Student: Which surface of the target does this antibody Fv cover?

Tutor: It covers one face of a helix, with a neighbouring strand and loops, on a GAF domain-containing protein from Ammoniphilus. Every structure and binding outcome here comes from computation rather than experiment.

Student: Here are the sequences, numbered sequentially along each chain.

Target: MSMAADIVTLELIAAVHQVTEVDQTTYDHLVHRLQNQVAHFDWVGIYLLDSLNEYDLKASSGDQMPESIARKAILQVPITSSCEEVLGRITVTSKTAIAFDESDYTSLEALAYEIGKKVEQSLKNHQ

Starting antibody: VH: QVQLVQSGAEVKKPGASVKVSCKASGYTFTSYPINWVRQAPGQGLEWMGLINIQIGKANYAQKLQGRVTMTTDTSTSTAYMELRSLRSDDTAVYYCARYVSAFTFKYWGQGTLVTVSS VL: DIQMTQSPSSLSASVGDRVTITCKASQNIGDYIGWYQQKPGKAPKRLIYSISKLQSGVPSRFSGSGSGTEFTLTISNLQPEDFATYYCQQGYSYPYTFGQGTKLEIK

Backbone model:
Amino acid sequence: MSMAADIVTLELIAAVHQVTEVDQTTYDHLVHRLQNQVAHFDWVGIYLLDSLNEYDLKASSGDQMPESIARKAILQVPITSSCEEVLGRITVTSKTAIAFDESDYTSLEALAYEIGKKVEQSLKNHQ
Amino acid sequence: QVQLVQSGAEVKKPGASVKVSCKASGYTFTSYPINWVRQAPGQGLEWMGLINIQIGKANYAQKLQGRVTMTTDTSTSTAYMELRSLRSDDTAVYYCARYVSAFTFKYWGQGTLVTVSS
Amino acid sequence: DIQMTQSPSSLSASVGDRVTITCKASQNIGDYIGWYQQKPGKAPKRLIYSISKLQSGVPSRFSGSGSGTEFTLTISNLQPEDFATYYCQQGYSYPYTFGQGTKLEIK
């Protein structure tokens, strides 16, 4: 059964709040829950910037982002620190053209905001 | 450095339309929506809506639904707000604005005064 | 729509004073709140976001606190440049809404 993106992201935000640090298990959980529970989210990926300021795919609901011939829509939101620096992004694709609405976008933005605070905390904890 | 630079002041008659531009620079234009906020003389701030560039859709304040159109030109990194059927109470300074996180506006255009008078 | 009720609507204070401005949301808005300063003829300037996070370049005499539905902006050791109008704003849901404003005047 498909769930609305805003409902799924609220549950994921609650899960993110329960961890002291985000790790690979956290990222994997997020991408698989979004893909499994939101019908039009056909592929989900979380990217983080590496030391060369290039995006590194940290987790995905499949092996690779579908090539442009196989995907009809794409939605991307930045992951930012509490100081509003870009740390990464969440990317979602759909096989359906015109798949995403404003609720999808704002839900992903809210999730990315909460993830960004936790990624920043994890970086501080390992300094 | 992020900048939002708006078109110049306009004087209009009731019933006319106005189209205000907001040219963005210093960031990837498609990464964030462009919001529009207006302020009548001596009054507070009123959010008018935003244009989500990735979705290609706008979300308008209900009060303005049917009179406003927000669009973009990605080749010039420019957002537009068009307000139709102008009334005297549409006299205001119109701002474009952009958030980064927490959905609060870090970056503002300089404002465009639109005066509607007979 | 989420109503942001700001108080007081105006206040007079002297240089060196400490002032507090309160903003109440009609529902829980989490930490999706910003505070702005506006001087005549200028665009608003964001001072604080995420309840208590100070924007870079804003003096530390500005601070924010609160949770859920009630938030405060505190300005300590008022300076001549702080006499302006202040707004709160929620970013939790559309339409984004602002408080009515608080005009801070020199006594």

Call the best design so far the template. Light-chain Tyr94 rests against target Glu102 and hydrogen-bonds to it. Is p.Tyr94Asp likely to reinforce the interaction?

Tutor: No, it is predicted to undermine it severely, and no reliable binding pose emerges. Aspartate probably repels the glutamate. The starting design remains the template.

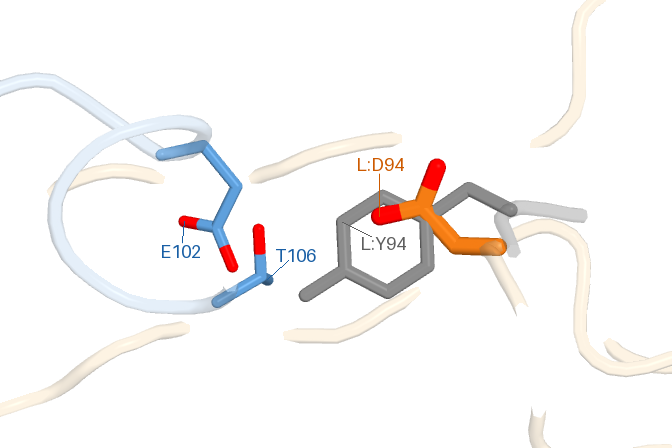
Light-chain p.Tyr94Asp is laid onto the earlier pose, with the old side chain gray, the new one orange, and target Glu102 and Thr106 blue. These views use one predicted model apiece and draw its polar contacts as dashes; the text goes by what most predictions agree on, which may be fewer bonds.

Student: Heavy-chain Ser31 only grazes target Pro78 and Tyr105. Weaker or stronger with p.Ser31Thr?

Tutor: Stronger, by prediction. Threonine settles against Pro78, and its backbone hydrogen-bonds to Tyr105. The added methyl probably suits the nonpolar proline ring. This candidate becomes the template.

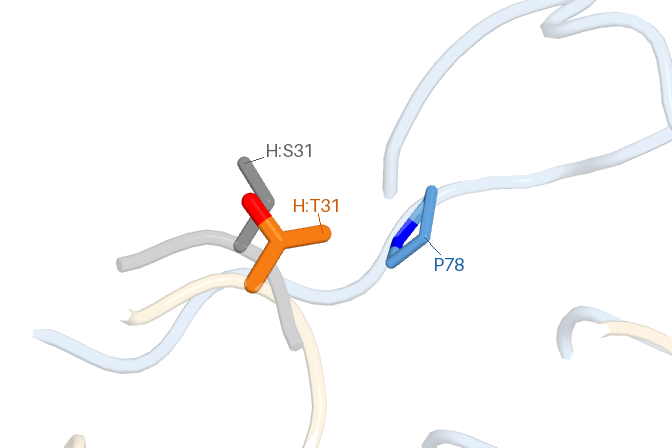
Heavy-chain p.Ser31Thr is shown beside target Pro78.

Student: Heavy-chain Ala102 lies against target Tyr113. If p.Ala102Gly were built, would it beat the template?

Tutor: Probably not; it is expected to fall short. Glycine hardly reaches Tyr113, and heavy-chain Ser101 shifts its hydrogen bonding from target Glu84 to Thr80. Losing the methyl probably costs packing and loosens the loop.

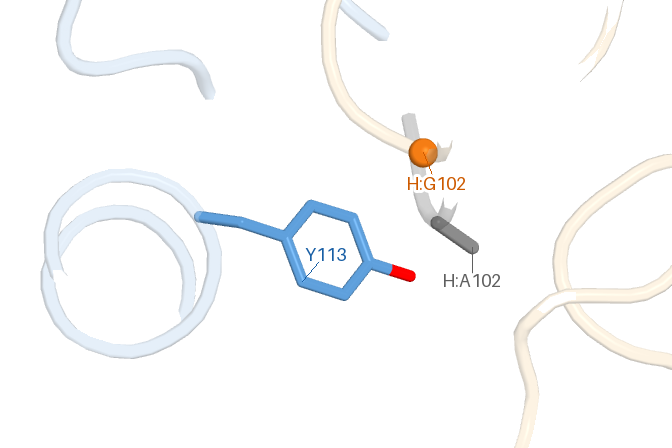
Heavy-chain p.Ala102Gly is shown beside target Tyr113.

Student: Heavy-chain Asn52, in CDR-H2, contacts target Tyr105. Does the p.Asn52Val candidate bind more tightly than the template?

Tutor: Yes, more tightly in the model. Valine touches both Tyr105 and target Glu102, suggesting that a compact nonpolar group fits well. Some neighbouring contacts disappear, while heavy-chain Gln54 and Lys57 gain hydrogen bonds to the target. The mutation is carried forward.

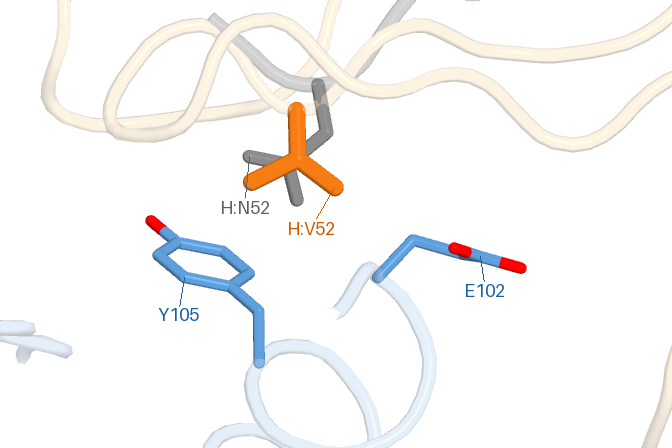
Heavy-chain p.Asn52Val appears with target Glu102 and Tyr105.

Student: Heavy-chain Tyr32 leans on target Pro78. How does p.Tyr32Ile compare with the template?

Tutor: It is predicted to underperform by a wide margin. There is no dependable pose, so contacts cannot tell us why. Tyrosine stays.

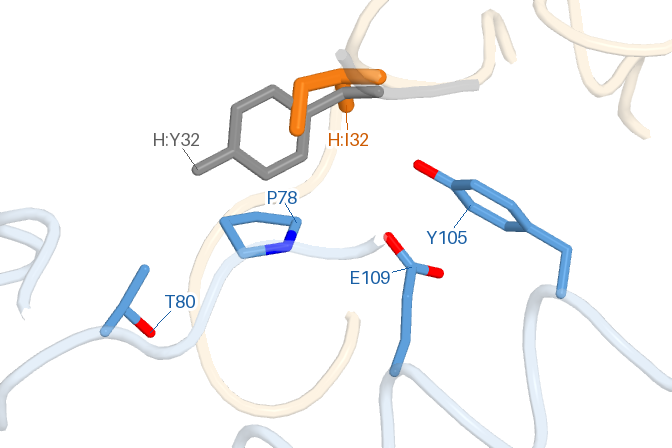
Heavy-chain p.Tyr32Ile appears with target Pro78, Thr80, Tyr105 and Glu109.

Student: Light-chain Tyr32 touches target Tyr113 and hydrogen-bonds to Glu114. Should p.Tyr32Leu bind worse than the template?

Tutor: Yes, worse is the prediction. Leucine keeps the Tyr113 contact but cannot bond to Glu114, and heavy-chain hydrogen bonds to target Tyr105 and Glu102 also disappear. The cost may be spread across the interface.

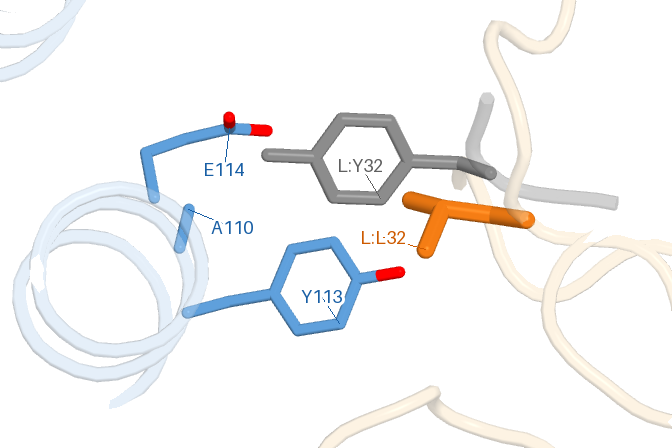
Light-chain p.Tyr32Leu appears with target Ala110, Tyr113 and Glu114.

Student: Back at heavy-chain Tyr32, against target Pro78, is p.Tyr32Leu likely to reinforce binding?

Tutor: No, it is expected to undermine it. Leucine only brushes target Pro78, Tyr105 and Glu109. In this template, a flat ring may meet the proline better.

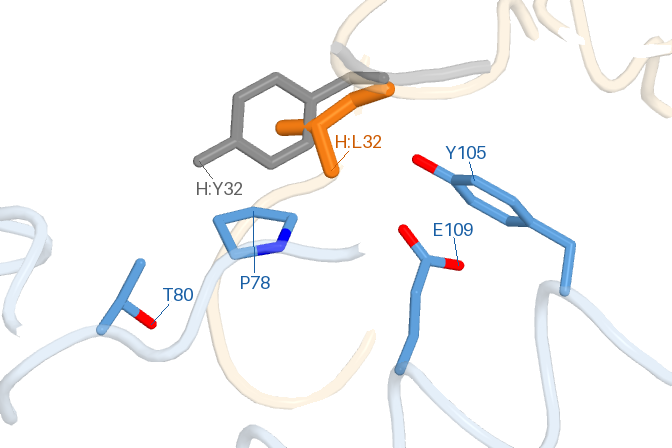
Heavy-chain p.Tyr32Leu appears with target Pro78, Thr80, Tyr105 and Glu109.

Student: Light-chain Lys53 sits against Ser82 in a target loop. Weaker or stronger with p.Lys53Met?

Tutor: Neither, as modelled. Methionine makes the same contact, so the charge probably matters little here. The template keeps lysine.

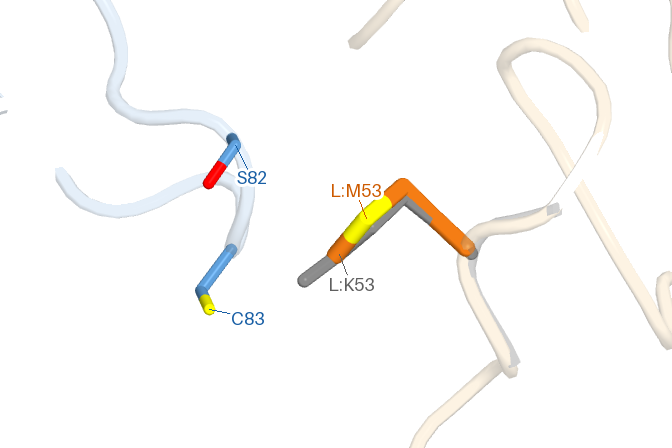
Light-chain p.Lys53Met is shown near target Ser82 and Cys83.

Student: Heavy-chain Tyr99, in CDR-H3, touches and hydrogen-bonds to target Glu109. Would a p.Tyr99Leu candidate beat the template?

Tutor: Probably not; it is predicted to fall short. Leucine makes no lasting target contact, and heavy-chain Gln54 and Lys57 lose hydrogen bonds too. Glu109 seems to need a polar partner here.

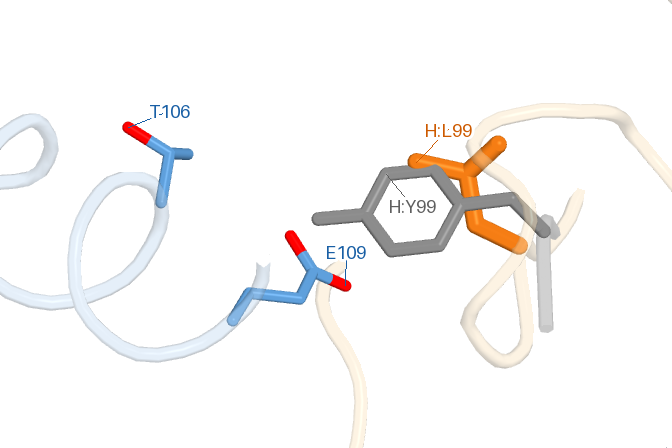
Heavy-chain p.Tyr99Leu is shown near target Thr106 and Glu109.

Student: Heavy-chain Ser101 touches target Tyr113 and Glu84, bonding to the latter through both side chain and backbone. Does p.Ser101Thr tighten binding?

Tutor: No, the computed binding is looser. Threonine retains the packing and side-chain bond but loses the backbone bond. Branching so near the backbone may disturb the loop.

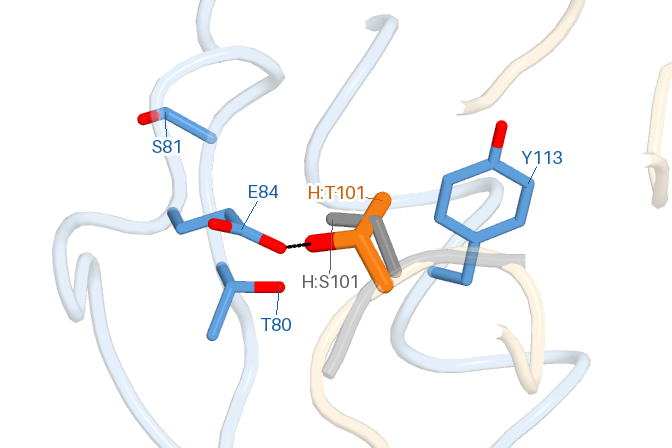
Heavy-chain p.Ser101Thr appears with target Thr80, Ser81, Glu84 and Tyr113.

Student: Heavy-chain Phe103 lies on target Glu109 and Ala110, while light-chain Tyr94 now hydrogen-bonds to target Thr106. Evaluate heavy-chain p.Phe103Arg together with light-chain p.Tyr94Lys.

Tutor: The pair is predicted to outperform the template, and replaces it. Arginine forms a salt bridge with Glu109 and bonds to the Thr106 backbone. Lysine forms a salt bridge with target Glu102 and also bonds to Thr106. Positive charge plausibly suits this acidic stretch of helix, though this candidate alone cannot apportion the credit.

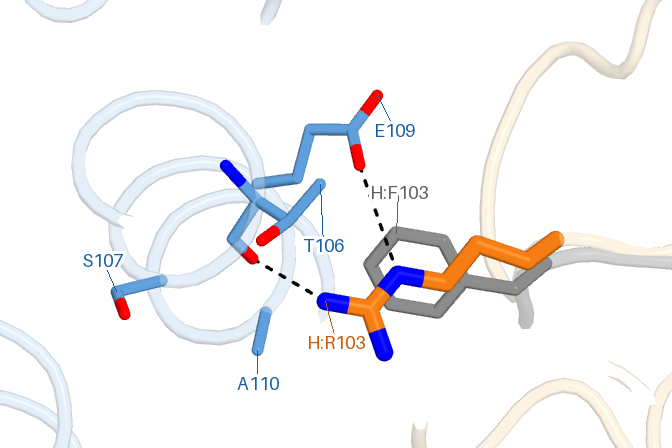
Heavy-chain p.Phe103Arg appears with target Thr106, Ser107, Glu109 and Ala110.

Student: In this template, heavy-chain Ser101 simply rests on target Tyr113. Should p.Ser101Arg bind worse?

Tutor: No, predicted binding is about the same. Arginine reaches along target Thr80, Ser81, Ser82 and Glu84, adding hydrogen bonds, while light-chain Tyr32 loses its bond to target Glu114. That loss, or the cost of immobilizing a long side chain, may offset the gains. Serine stays.

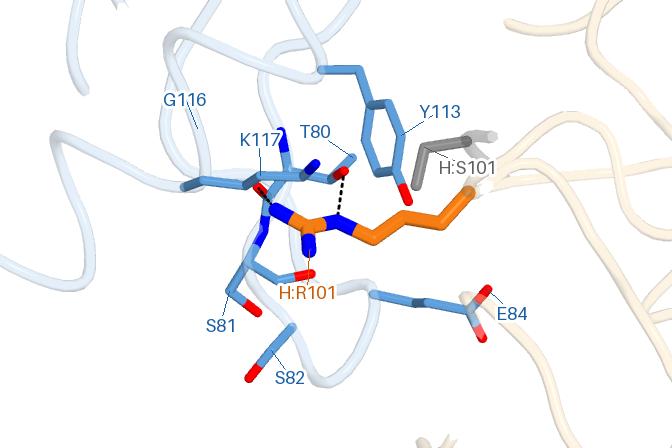
Heavy-chain p.Ser101Arg appears with target residues including Thr80, Ser81, Glu84 and Tyr113.

Student: Heavy-chain Tyr99 still touches and bonds to target Glu109. Is p.Tyr99His likely to reinforce the interaction?

Tutor: No, it is expected to leave it as is, so tyrosine stays. Histidine keeps the hydrogen bond without the packing. Set beside the leucine result, that suggests the bond is what counts.

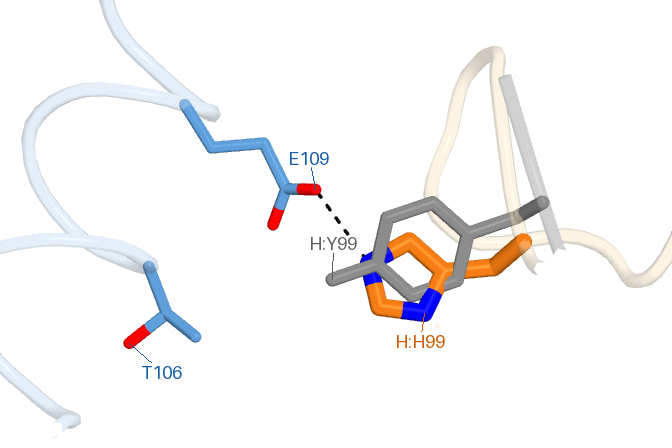
Heavy-chain p.Tyr99His is shown near target Thr106 and Glu109.

Student: Heavy-chain Arg103 pairs with target Glu109 and bonds to the Thr106 backbone. Weaker or stronger with the reversal, p.Arg103Phe?

Tutor: Neither, by prediction. Phenylalanine lies across target Thr106, Glu109 and Ala110, and this packing apparently serves as well as the salt bridge. That points to light-chain Lys94 as the main source of the pair's gain. The template keeps arginine.

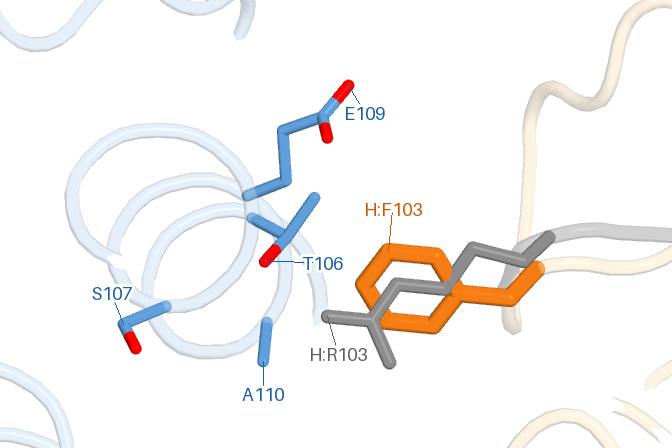
Heavy-chain p.Arg103Phe appears with target Thr106, Ser107, Glu109 and Ala110.

Student: Heavy-chain Thr31 and Tyr32 both touch target Pro78, and the Thr31 backbone bonds to target Tyr105. Would p.Thr31Val with p.Tyr32Val beat the template?

Tutor: Probably not; they are modelled as even, and neither mutation is kept. Val31 preserves threonine's contacts, while Val32 only skims the target. The contacts don't explain why this is tolerated when isoleucine and leucine at 32 are not; both the neighbour and the template differ.

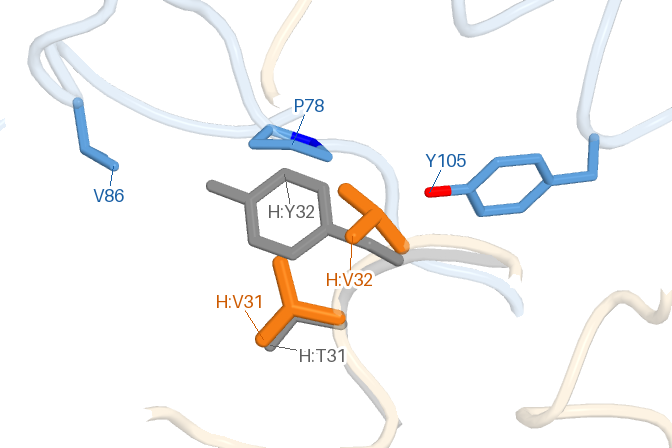
Heavy-chain p.Thr31Val and p.Tyr32Val appear with target Pro78, Val86 and Tyr105.

Student: Light-chain Tyr32 contacts target Tyr113 and Glu114, and light-chain Lys94 engages target Glu102 and Thr106. Does p.Tyr32Asn with p.Lys94Gln bind more tightly?

Tutor: No, about as tightly in the model, so the template stands. Asparagine scarcely meets Tyr113, glutamine hydrogen-bonds to Glu102, and heavy-chain Leu50 gains contact with that glutamate. A neutral donor may suffice at 94, although the two mutations' effects cannot be separated.

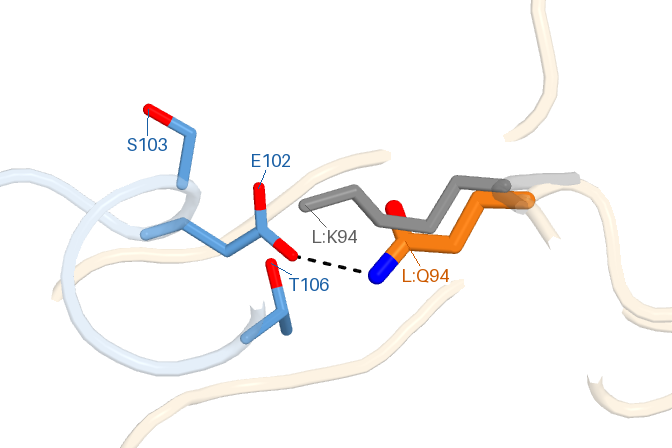
Light-chain p.Lys94Gln appears with target Glu102, Ser103 and Thr106.

Student: Which design comes out best overall?

Tutor: The one carrying heavy-chain p.Ser31Thr, p.Asn52Val and p.Phe103Arg with light-chain p.Tyr94Lys. It is predicted to bind far better than the starting antibody, with a confidently modelled interface.

Its sequence is: VH: QVQLVQSGAEVKKPGASVKVSCKASGYTFTTYPINWVRQAPGQGLEWMGLIVIQIGKANYAQKLQGRVTMTTDTSTSTAYMELRSLRSDDTAVYYCARYVSARTFKYWGQGTLVTVSS VL: DIQMTQSPSSLSASVGDRVTITCKASQNIGDYIGWYQQKPGKAPKRLIYSISKLQSGVPSRFSGSGSGTEFTLTISNLQPEDFATYYCQQGYSKPYTFGQGTKLEIK

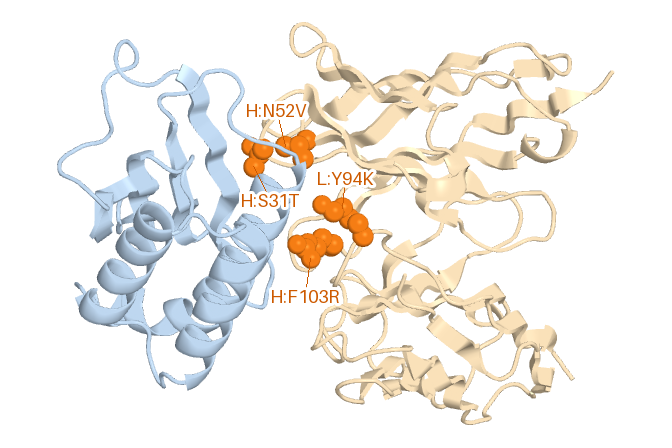
The final complex shows the target in pale blue and the antibody in pale orange, with side chains that differ from the start as orange spheres.

Student: So what does this target want from a binder?

Tutor: Along its acidic helix, the predictions favor hydrogen-bond donors or positive charge: lysine, or perhaps glutamine, at light-chain 94 facing target Glu102, and tyrosine or histidine at heavy-chain 99 facing target Glu109. Heavy-chain 103 accepts either arginine or phenylalanine.

They also favor compact packing groups on the heavy chain: threonine at 31 against target Pro78, valine at 52 against target Tyr105, and alanine at 102 against target Tyr113. Salt bridges from heavy-chain Lys106 and light-chain Arg46 to target Glu84, and from light-chain Asp31 to target Lys117, appear in both the starting and final models, but no candidate tests them.

The predictions argue most strongly against aspartate at light-chain 94 and isoleucine at heavy-chain 32. Tyrosine is the safer choice at position 32 of both chains, although paired mutations can replace it. They also disfavor leucine at either of those sites, and leucine at 99, threonine at 101 or glycine at 102 in the heavy chain.